The residue that gives this site its character is a glutamate in a surface loop, an exposed negative charge next to greasy neighbors. It belongs to the ribosomal protein S18 acetylase RimI-like enzyme from Pseudoteredinibacter, and the binder is an 81-residue minibinder built mostly from three helices. Every structure here is a model, and every binding result is a prediction scored from those modelled interfaces, not a measurement.

Target: MPNRKVHECHLDELNEAHWSLMLMADPDREVISNYLPDCRIFSVNTNGSPIALALLLGAESAYGKKLALSEGEAELINIAVILEQQGKGLAKQLIQHCIEVGRQDGLRSLWIGTGNSSLSQLALYQKMGFRLHHIVPDYFSEYPETIIENGIECLDMLRLQLRFECEVSDVRTEN

Starting binder: MFNVMALIKNMLEKYKDKDLTPEQQKAYELFKEVYDLRKEIAKDGSVSEEAFKKYIDLLEAANDAYAKGFGGSGLFSPKNR

Backbone model:
Amino acid sequence: MPNRKVHECHLDELNEAHWSLMLMADPDREVISNYLPDCRIFSVNTNGSPIALALLLGAESAYGKKLALSEGEAELINIAVILEQQGKGLAKQLIQHCIEVGRQDGLRSLWIGTGNSSLSQLALYQKMGFRLHHIVPDYFSEYPETIIENGIECLDMLRLQLRFECEVSDVRTEN
Amino acid sequence: MFNVMALIKNMLEKYKDKDLTPEQQKAYELFKEVYDLRKEIAKDGSVSEEAFKKYIDLLEAANDAYAKGFGGSGLFSPKNR
Repeated sequence: MPNRKVHECHLDELNEAHWSLMLMADPDREVISNYLPDCRIFSVNTNGSPIALALLLGAESAYGKKLALSEGEAELINIAVILEQQGKGLAKQLIQHCIEVGRQDGLRSLWIGTGNSSLSQLALYQKMGFRLHHIVPDYFSEYPETIIENGIECLDMLRLQLRFECEVSDVRTEN
Repeated sequence: MFNVMALIKNMLEKYKDKDLTPEQQKAYELFKEVYDLRKEIAKDGSVSEEAFKKYIDLLEAANDAYAKGFGGSGLFSPKNR
């Protein structure tokens, strides 16, 4: 399998391809415009164009504070892969990179949210070390049409958390 | 994570072969075009400014038609707060 590198983007290099990706995961351009400047931006590229994108929002940012993220936390607030490349491990690659970045930065935890109907995402995140933390009931119920995935109505936001922990034997015995 | 394509797909399936008013039929046809264009835009990762503008204009027209035919402010607008 070709080794594809994750590129960290500067805000001013984003173009229509990046916006197209972000809009796959969040339909509200104004909302994206509000959190995007506060995010670290990671892409996987082919021939100079992004085929997958992830946005990592830190608690220290203005928008992270609005979301009430605690000190030492971050959230993967937007993840998208172009349709032709879905199911090929690109989302996993980007999430793994954000986990590595979070570990290197000394974060205590990472957050990710998904709908109750998104069974593939729920499985992926848990395999990568995220645990189901809590449910925000009826998060998606205000829209005029219901999202149906896997024959399941998308109603609730599921919040998952990955905690970064030290090596257990050494840390637990320290005085 | 919001699934934009799934929402459009569900709307299209819900109203497939239904007796629609003219404005509802317009919204259906426009969202079918949005769905098809979304599948083609950025197929290889590249997106021209012209293609992106076409997609955004089409989406806006589809949302306007949805509001006129089905009520509310569009497919992606919450009904209540």

That glutamate is the target's E145. In the starting model, six binder residues reached it: L7, M11, K14 and Y15 on helix 1, Y66 on helix 3, and L75 in the C-terminal loop. K14 made a salt bridge, while Y15 and Y66 made hydrogen bonds. Elsewhere, helix 3 lay along a target helix bearing E16, W19, S20 and L23, and the binder's first residues ran beside target strands.

Incorporating M1Y/L7H/R38Q/V47I was predicted to reduce affinity sharply, so the starting binder remained the working design. At the N-terminus, M1 had packed on A25, N78, I79 and I112; Y1 shifted to I77, G113 and M157. On helix 1, H7 kept I147 but lost E145. Q38, on helix 2, lost R38's hydrogen bonds to S20, while I47 still covered E16 and A17. Polar histidine was probably a poorer partner for greasy I147 than leucine, though four changes came together.

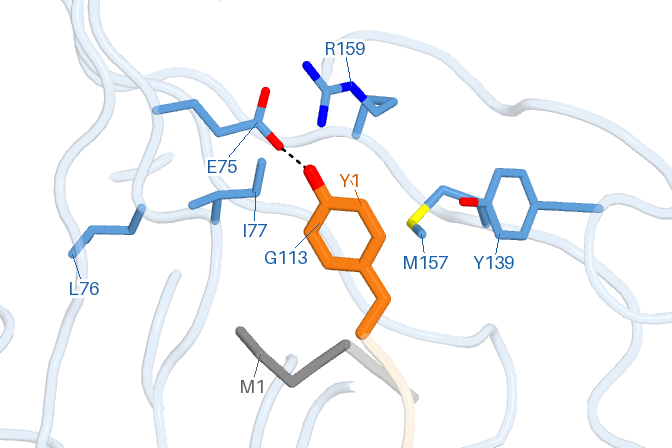
Close-up of M1Y near the target's I77, G113 and M157, with the old side chain gray, the new one orange and the target blue. In every panel, a dashed line is a polar contact in that particular model; some don't hold up in repeat predictions, and the text doesn't count them.

Here was the call for F2I/K43Y/E49Q/F52H: predicted binding was up, and all four substitutions were carried forward. In the N-terminal loop, I2 gave up F140 but kept P27, Y143 and I147. Y43, on helix 2, still packed on E84. On helix 3, E49 had sat close to the target's E16, whereas Q49 hydrogen-bonded to N15 and to the backbone of E16. H52 gave up W19 and L23 but gained a hydrogen bond to S20. Relief of the repulsion between E49 and E16 is one likely contributor.

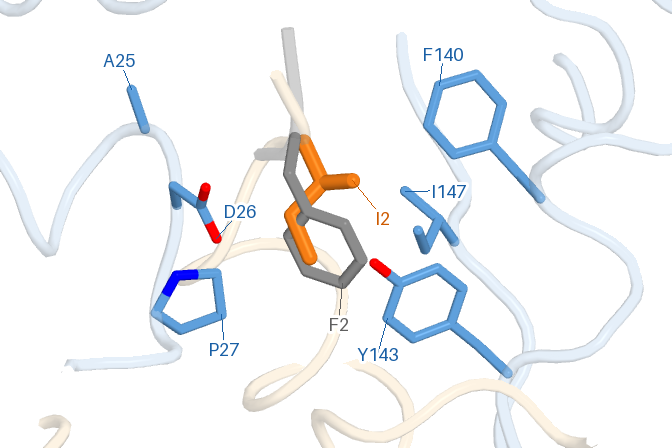
Close-up of F2I beside the target's P27, F140, Y143 and I147.

In comparison to the working design, the binder carrying K14Y/I56K/S77Y/N80L showed a large predicted loss of affinity for the target, and it was dropped. K14 had paired with E145, and I56, on helix 3, had packed against E16, W19, S20 and L23. In the C-terminal loop, S77 and N80 had made only light contact, both near E142. The model gave no reliable placement for this variant, so its new contacts can't be read. A charged lysine at 56 would probably sit poorly against W19 and L23.

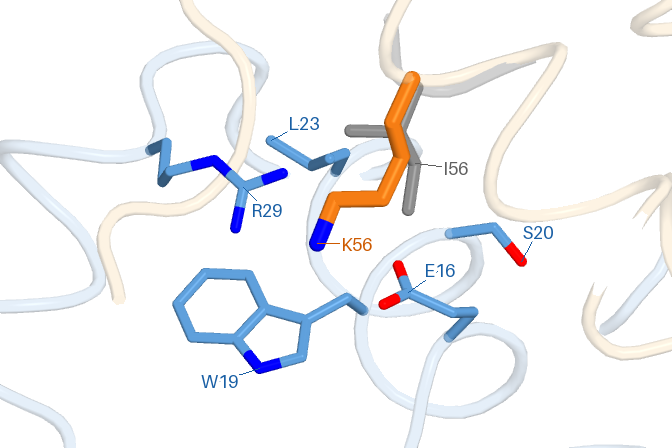
Close-up of I56K, laid onto the earlier design's pose, near the target's E16, W19, S20 and L23.

Incorporating A42G/G45L/F76L/S77N was predicted to boost affinity, and the set joined the working design. G42, on helix 2, lost packing on L83 but kept its backbone hydrogen bond with E84. L45, in the loop after that helix, now packed on I82. In the C-terminal loop, L76 stayed on P27, and N77 gained a hydrogen bond to D28. The added greasy contact between L45 and I82 may have helped, but the set can't be split.

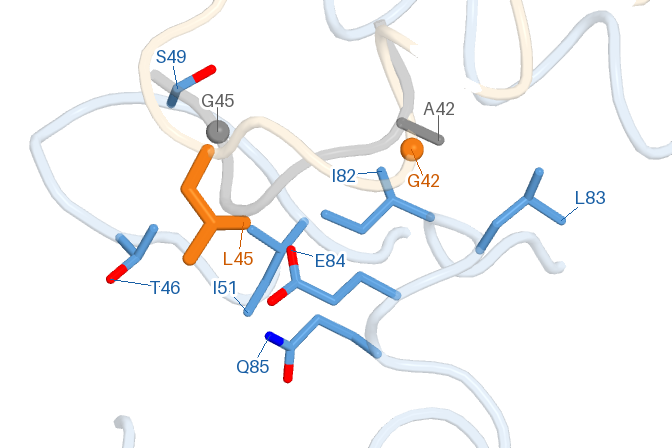
Close-up of G45L and A42G near the target's I82, L83 and E84.

Here was the call for M1L/A6L/L45F/L76N: predicted binding was flat, and the working design stood. L1 kept N78, I79 and I112 but lost I77. On helix 1, L6 now packed on I147 and E149, and F45 reached T46 and I51 as well as I82. N76 traded P27 for D28, while unchanged N3 lost its hydrogen bond to E149. The gains and losses may simply have canceled.

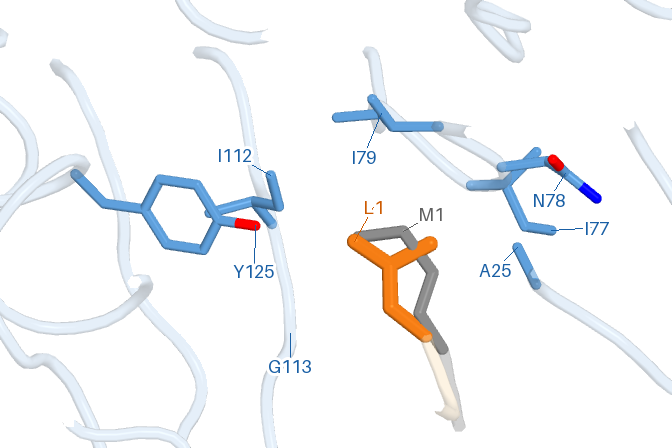
Close-up of M1L near the target's I77, N78, I79 and I112.

In comparison to the working design, the binder carrying L75I/L76N showed a predicted loss of affinity for the target and was set aside. Both positions lie in the C-terminal loop. I75 kept E145 and added P27; N76 kept P27 and added Y143. Those local contacts don't explain the drop. The losses were on helix 1, where Y15 no longer hydrogen-bonded to E145 and L7 no longer packed on Y143.

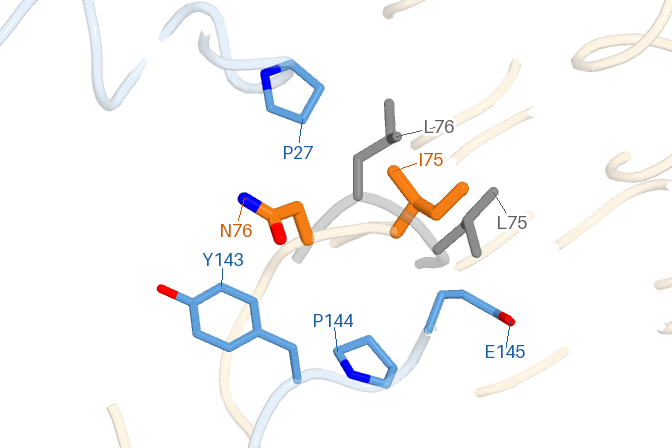
Close-up of L75I and L76N near the target's P27, Y143 and E145.

Incorporating R38Q/K39I/H52R/S73K was not predicted to alter affinity, so nothing was carried forward. Q38 lost both of R38's hydrogen bonds to S20. I39, also on helix 2, touched L83 only lightly. On helix 3, R52 kept E16, A17 and the hydrogen bond to S20, while loop residue 73 had no lasting target contact before or after. The positive charge of R52 beside E16 may have offset what was lost at 38.

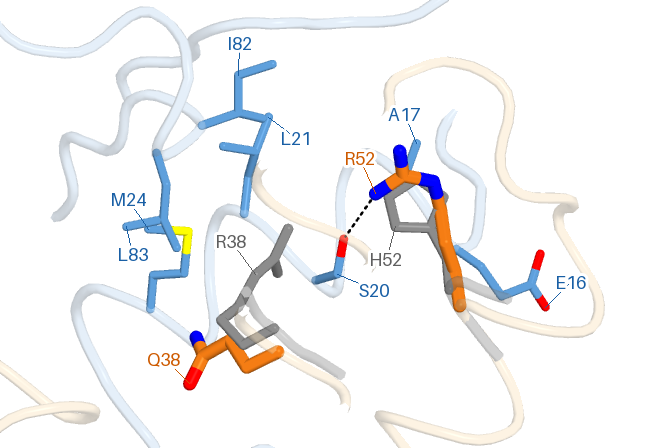
Close-up of H52R and R38Q near the target's E16, S20 and M24.

Here was the call for N3H/K14H/Q49Y/L59E: predicted binding was sharply down, and the variant was discarded. N3 had hydrogen-bonded to E149 and K14 had bridged to E145. On helix 3, Q49 had engaged N15 and E16, and L59 had packed on L23. No trustworthy pose emerged for the new side chains. A negative charge at 59 would probably be unwelcome against greasy L23.

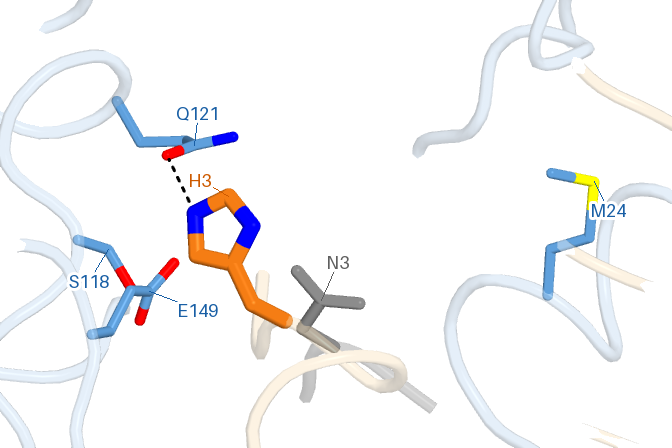
Close-up of N3H near the target's M24 and E149.

In comparison to the working design, the binder carrying L7A/K14R/Q49D/L76F showed a predicted loss of affinity for the target, so the design stayed put. A7 held only I147, losing Y143 and E145. R14 preserved the salt bridge to E145, and F76 still packed on P27. D49 lost the hydrogen bond to E16's backbone and kept only slight contact there. Putting a negative charge back beside E16 was probably unfavorable.

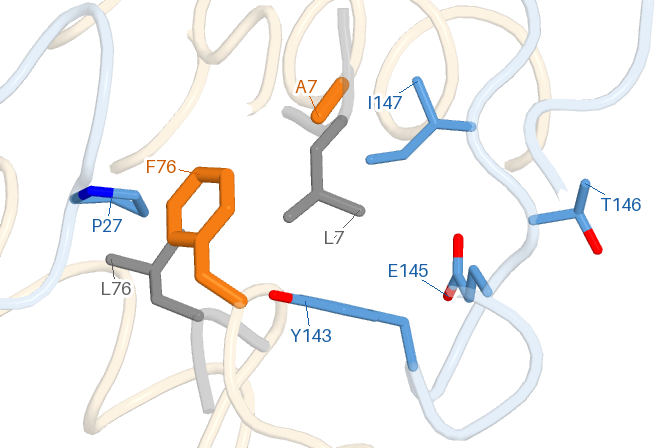
Close-up of L7A and L76F near the target's P27, Y143, E145 and I147.

Incorporating K39I/S46N was predicted to boost affinity, and both substitutions entered the working design. K39 had packed on L83, yet I39 only grazed it, and N46, in the loop after helix 2, had no lasting target contact, like the serine before it. Nearby, M5 and Y43 gained packing on L83. The direct contacts don't account for the gain; a greasy residue near L83 may simply suit that patch better than lysine.

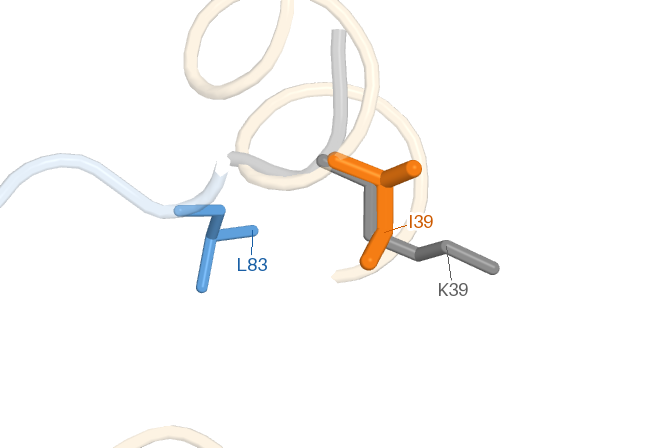
Close-up of K39I near the target's L83.

Here was the call for A6V/I56L: predicted binding was flat, and the working design was kept. On helix 1, V6 packed on E149, where A6 had made only light contact. On helix 3, L56 held E16, W19 and S20 but let go of L23. Elsewhere, N3 lost E149 and L7 lost E145. Leucine is about as large and greasy as isoleucine, which probably explains why position 56 tolerated the swap.

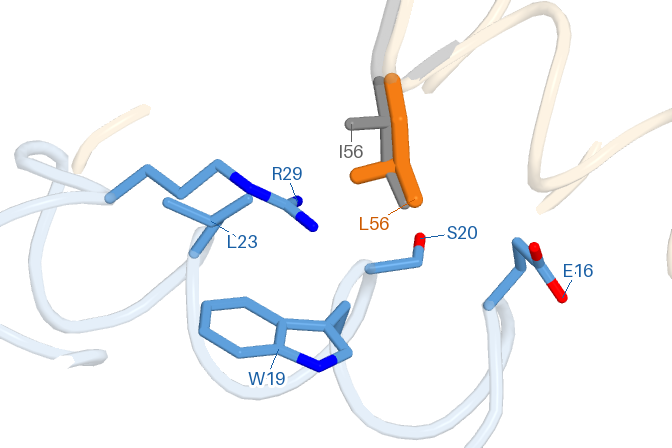
Close-up of I56L near the target's E16, W19, S20 and L23.

In comparison to the working design, the binder carrying Y15F/Y55K/G74Y/L76D showed a large predicted loss of affinity for the target and went no further. Y15 had both packed on and hydrogen-bonded to E145, and L76 had covered P27. Y55, on helix 3, and G74, in the C-terminal loop, had barely met S20 and P144. The variant's pose was too uncertain to interpret. Phenylalanine has no hydroxyl, so it could not replace the hydrogen bond from Y15, a likely part of the cost.

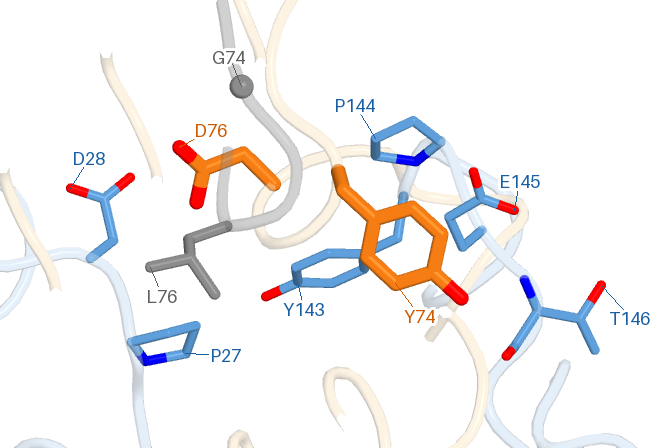
Close-up of L76D and G74Y, laid onto the earlier design's pose, near the target's P27, D28 and P144.

Incorporating L7A/N10Q/L45A/K79R was predicted to reduce affinity, and the working design was unchanged. A7 again kept I147 alone. Q10, on helix 1, added a hydrogen bond to the backbone of I148, and R79, near the C-terminus, added others to the backbones of S141 and Y143. A45 lost its light contact with I51 and I82. Less greasy surface at 7 and 45 may have outweighed the new hydrogen bonds.

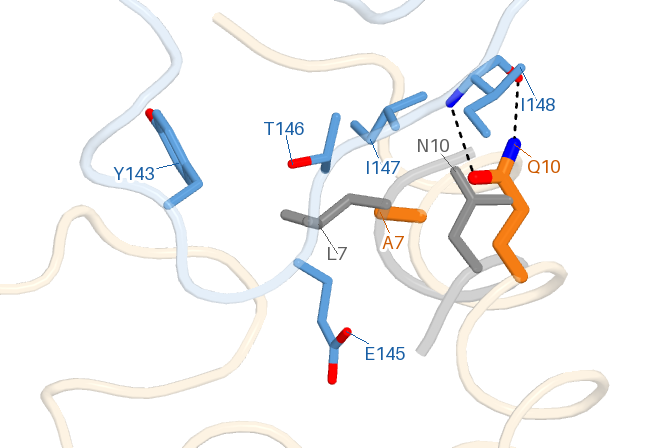
Close-up of N10Q and L7A near the target's Y143, E145, I147 and I148.

Here was the call for L7K/M11E/Y15M/L59Q: predicted binding was sharply down, and none of it was kept. Three of these positions line helix 1, where L7, M11 and Y15 had all met E145; L59 had packed on L23 from helix 3. The model offered no dependable pose. E11 would bring a second negative charge toward E145, a probable source of repulsion.

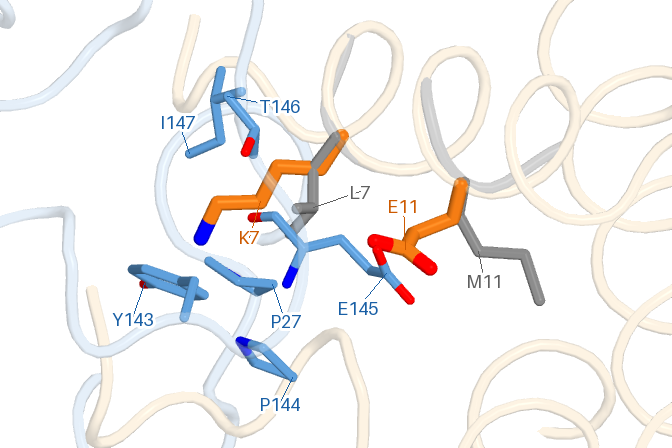
Close-up of L7K and M11E, laid onto the earlier design's pose, near the target's Y143, E145 and I147.

In comparison to the working design, the binder carrying V4M/M11Y/K53N/L75S showed a large predicted loss of affinity for the target and was rejected. M4, on helix 1, kept M24 and P27, Y11 kept E145, and N53, on helix 3, kept E16. S75 lost E145 and merely brushed P144. Removing the positive charge of K53 beside E16 may have hurt, but the contacts don't explain so large a drop.

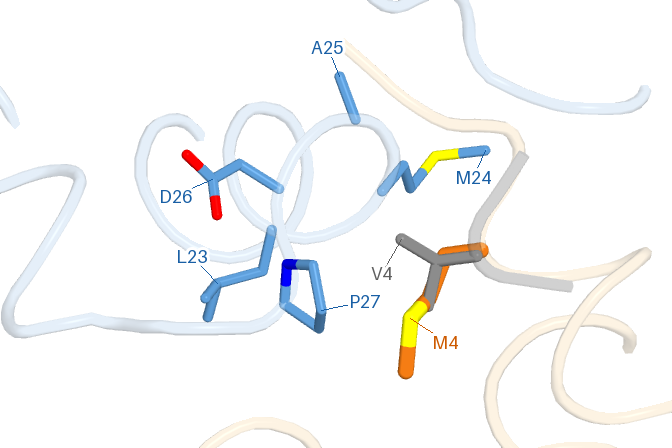
Close-up of V4M near the target's M24 and P27.

Incorporating V4I/L7F/K14R/Y43F was predicted to reduce affinity, so the working design held. I4 still packed on M24 and P27 but lost its backbone hydrogen bond with M24. F7 kept Y143 and I147 but lost E145. R14 retained its salt bridge, and F43 retained L83 and E84. The bulkier F7 may have disturbed its neighbors, since I2 lost I147 and M11 lost E145.

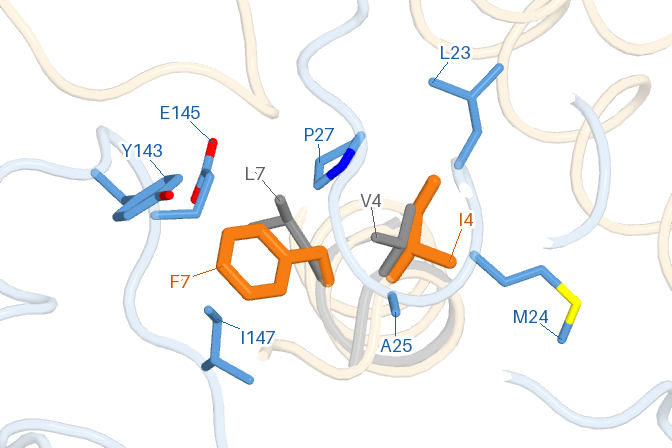
Close-up of V4I and L7F near the target's M24, P27, Y143 and I147.

Here was the call for N3G/R38V/G42E/Y43F: predicted binding was sharply down, and the variant was abandoned. G3 lost E149, and V38 lost both S20 and M24. E42 gained packing on M24 and L83 and a hydrogen bond to L83's backbone, while F43 lost E84. Despite those gains, a new negative charge at 42, close to E84, was probably a liability.

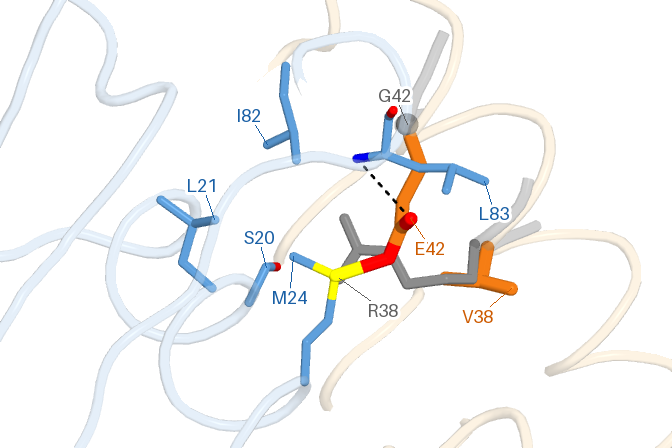
Close-up of G42E and R38V near the target's S20, M24 and L83.

In comparison to the working design, the binder carrying Q49T/I56A showed a large predicted loss of affinity for the target, and it was not adopted. Both positions sit on helix 3. T49 lost the hydrogen bonds to N15 and to E16's backbone, and A56 lost its packing on W19, S20 and L23. Both new side chains are smaller, which probably left this helix with too little to hold.

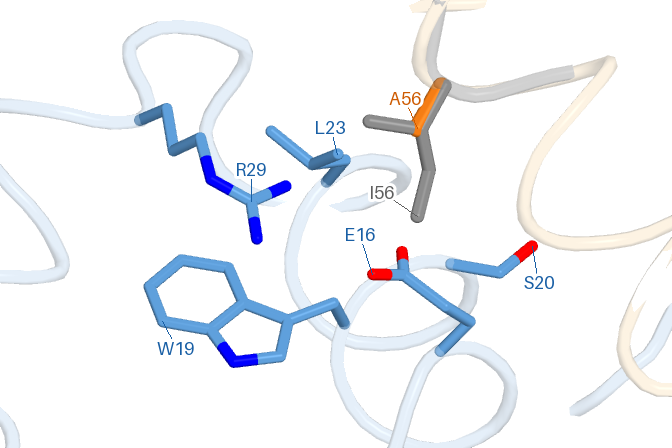
Close-up of I56A near the target's E16, W19, S20 and L23.

The overall best was therefore the working design completed by K39I/S46N, predicted to bind far better than the starting binder.

Final binder: MINVMALIKNMLEKYKDKDLTPEQQKAYELFKEVYDLRIEIGYDLNVSQEAHKKYIDLLEAANDAYAKGFGGSGLLNPKNR

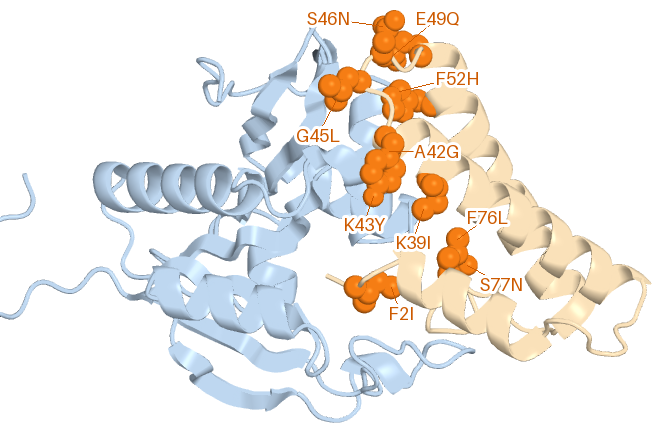
The whole final complex, with the target pale blue, the binder pale orange and the side chains that differ from the start shown as orange spheres.

What does this target want from a binder? Around E145, the predictions favor lysine at 14 and tyrosine at 15, with leucine at 7 covering Y143 and I147. Every replacement at 7 (histidine, alanine, lysine or phenylalanine) came in a losing set, though never alone. Arginine at 14 kept the salt bridge, so its losses may belong to its companions.

Against the helix bearing E16, W19, S20 and L23, they favor a large greasy residue at 56, either isoleucine or leucine, and leucine at 59. Glutamine suits 49, where it can hydrogen-bond to N15 and E16. Arginine at 38 reaches S20, but glutamine there was tolerated in one mixed set. At the edges, methionine or leucine serves at 1, asparagine at 3 reaches E149, and valine at 4 covers M24 and P27. Position 76 is less settled: leucine worked, while asparagine appeared in one neutral set and one losing one.

The main things to avoid are added negative charge near E16, E84 or E145, polar or charged side chains facing L23, and small residues where helix 3 needs bulk. Most substitutions were tested in groups, so these are leanings, not rules, and whether any of these designs truly binds remains unknown.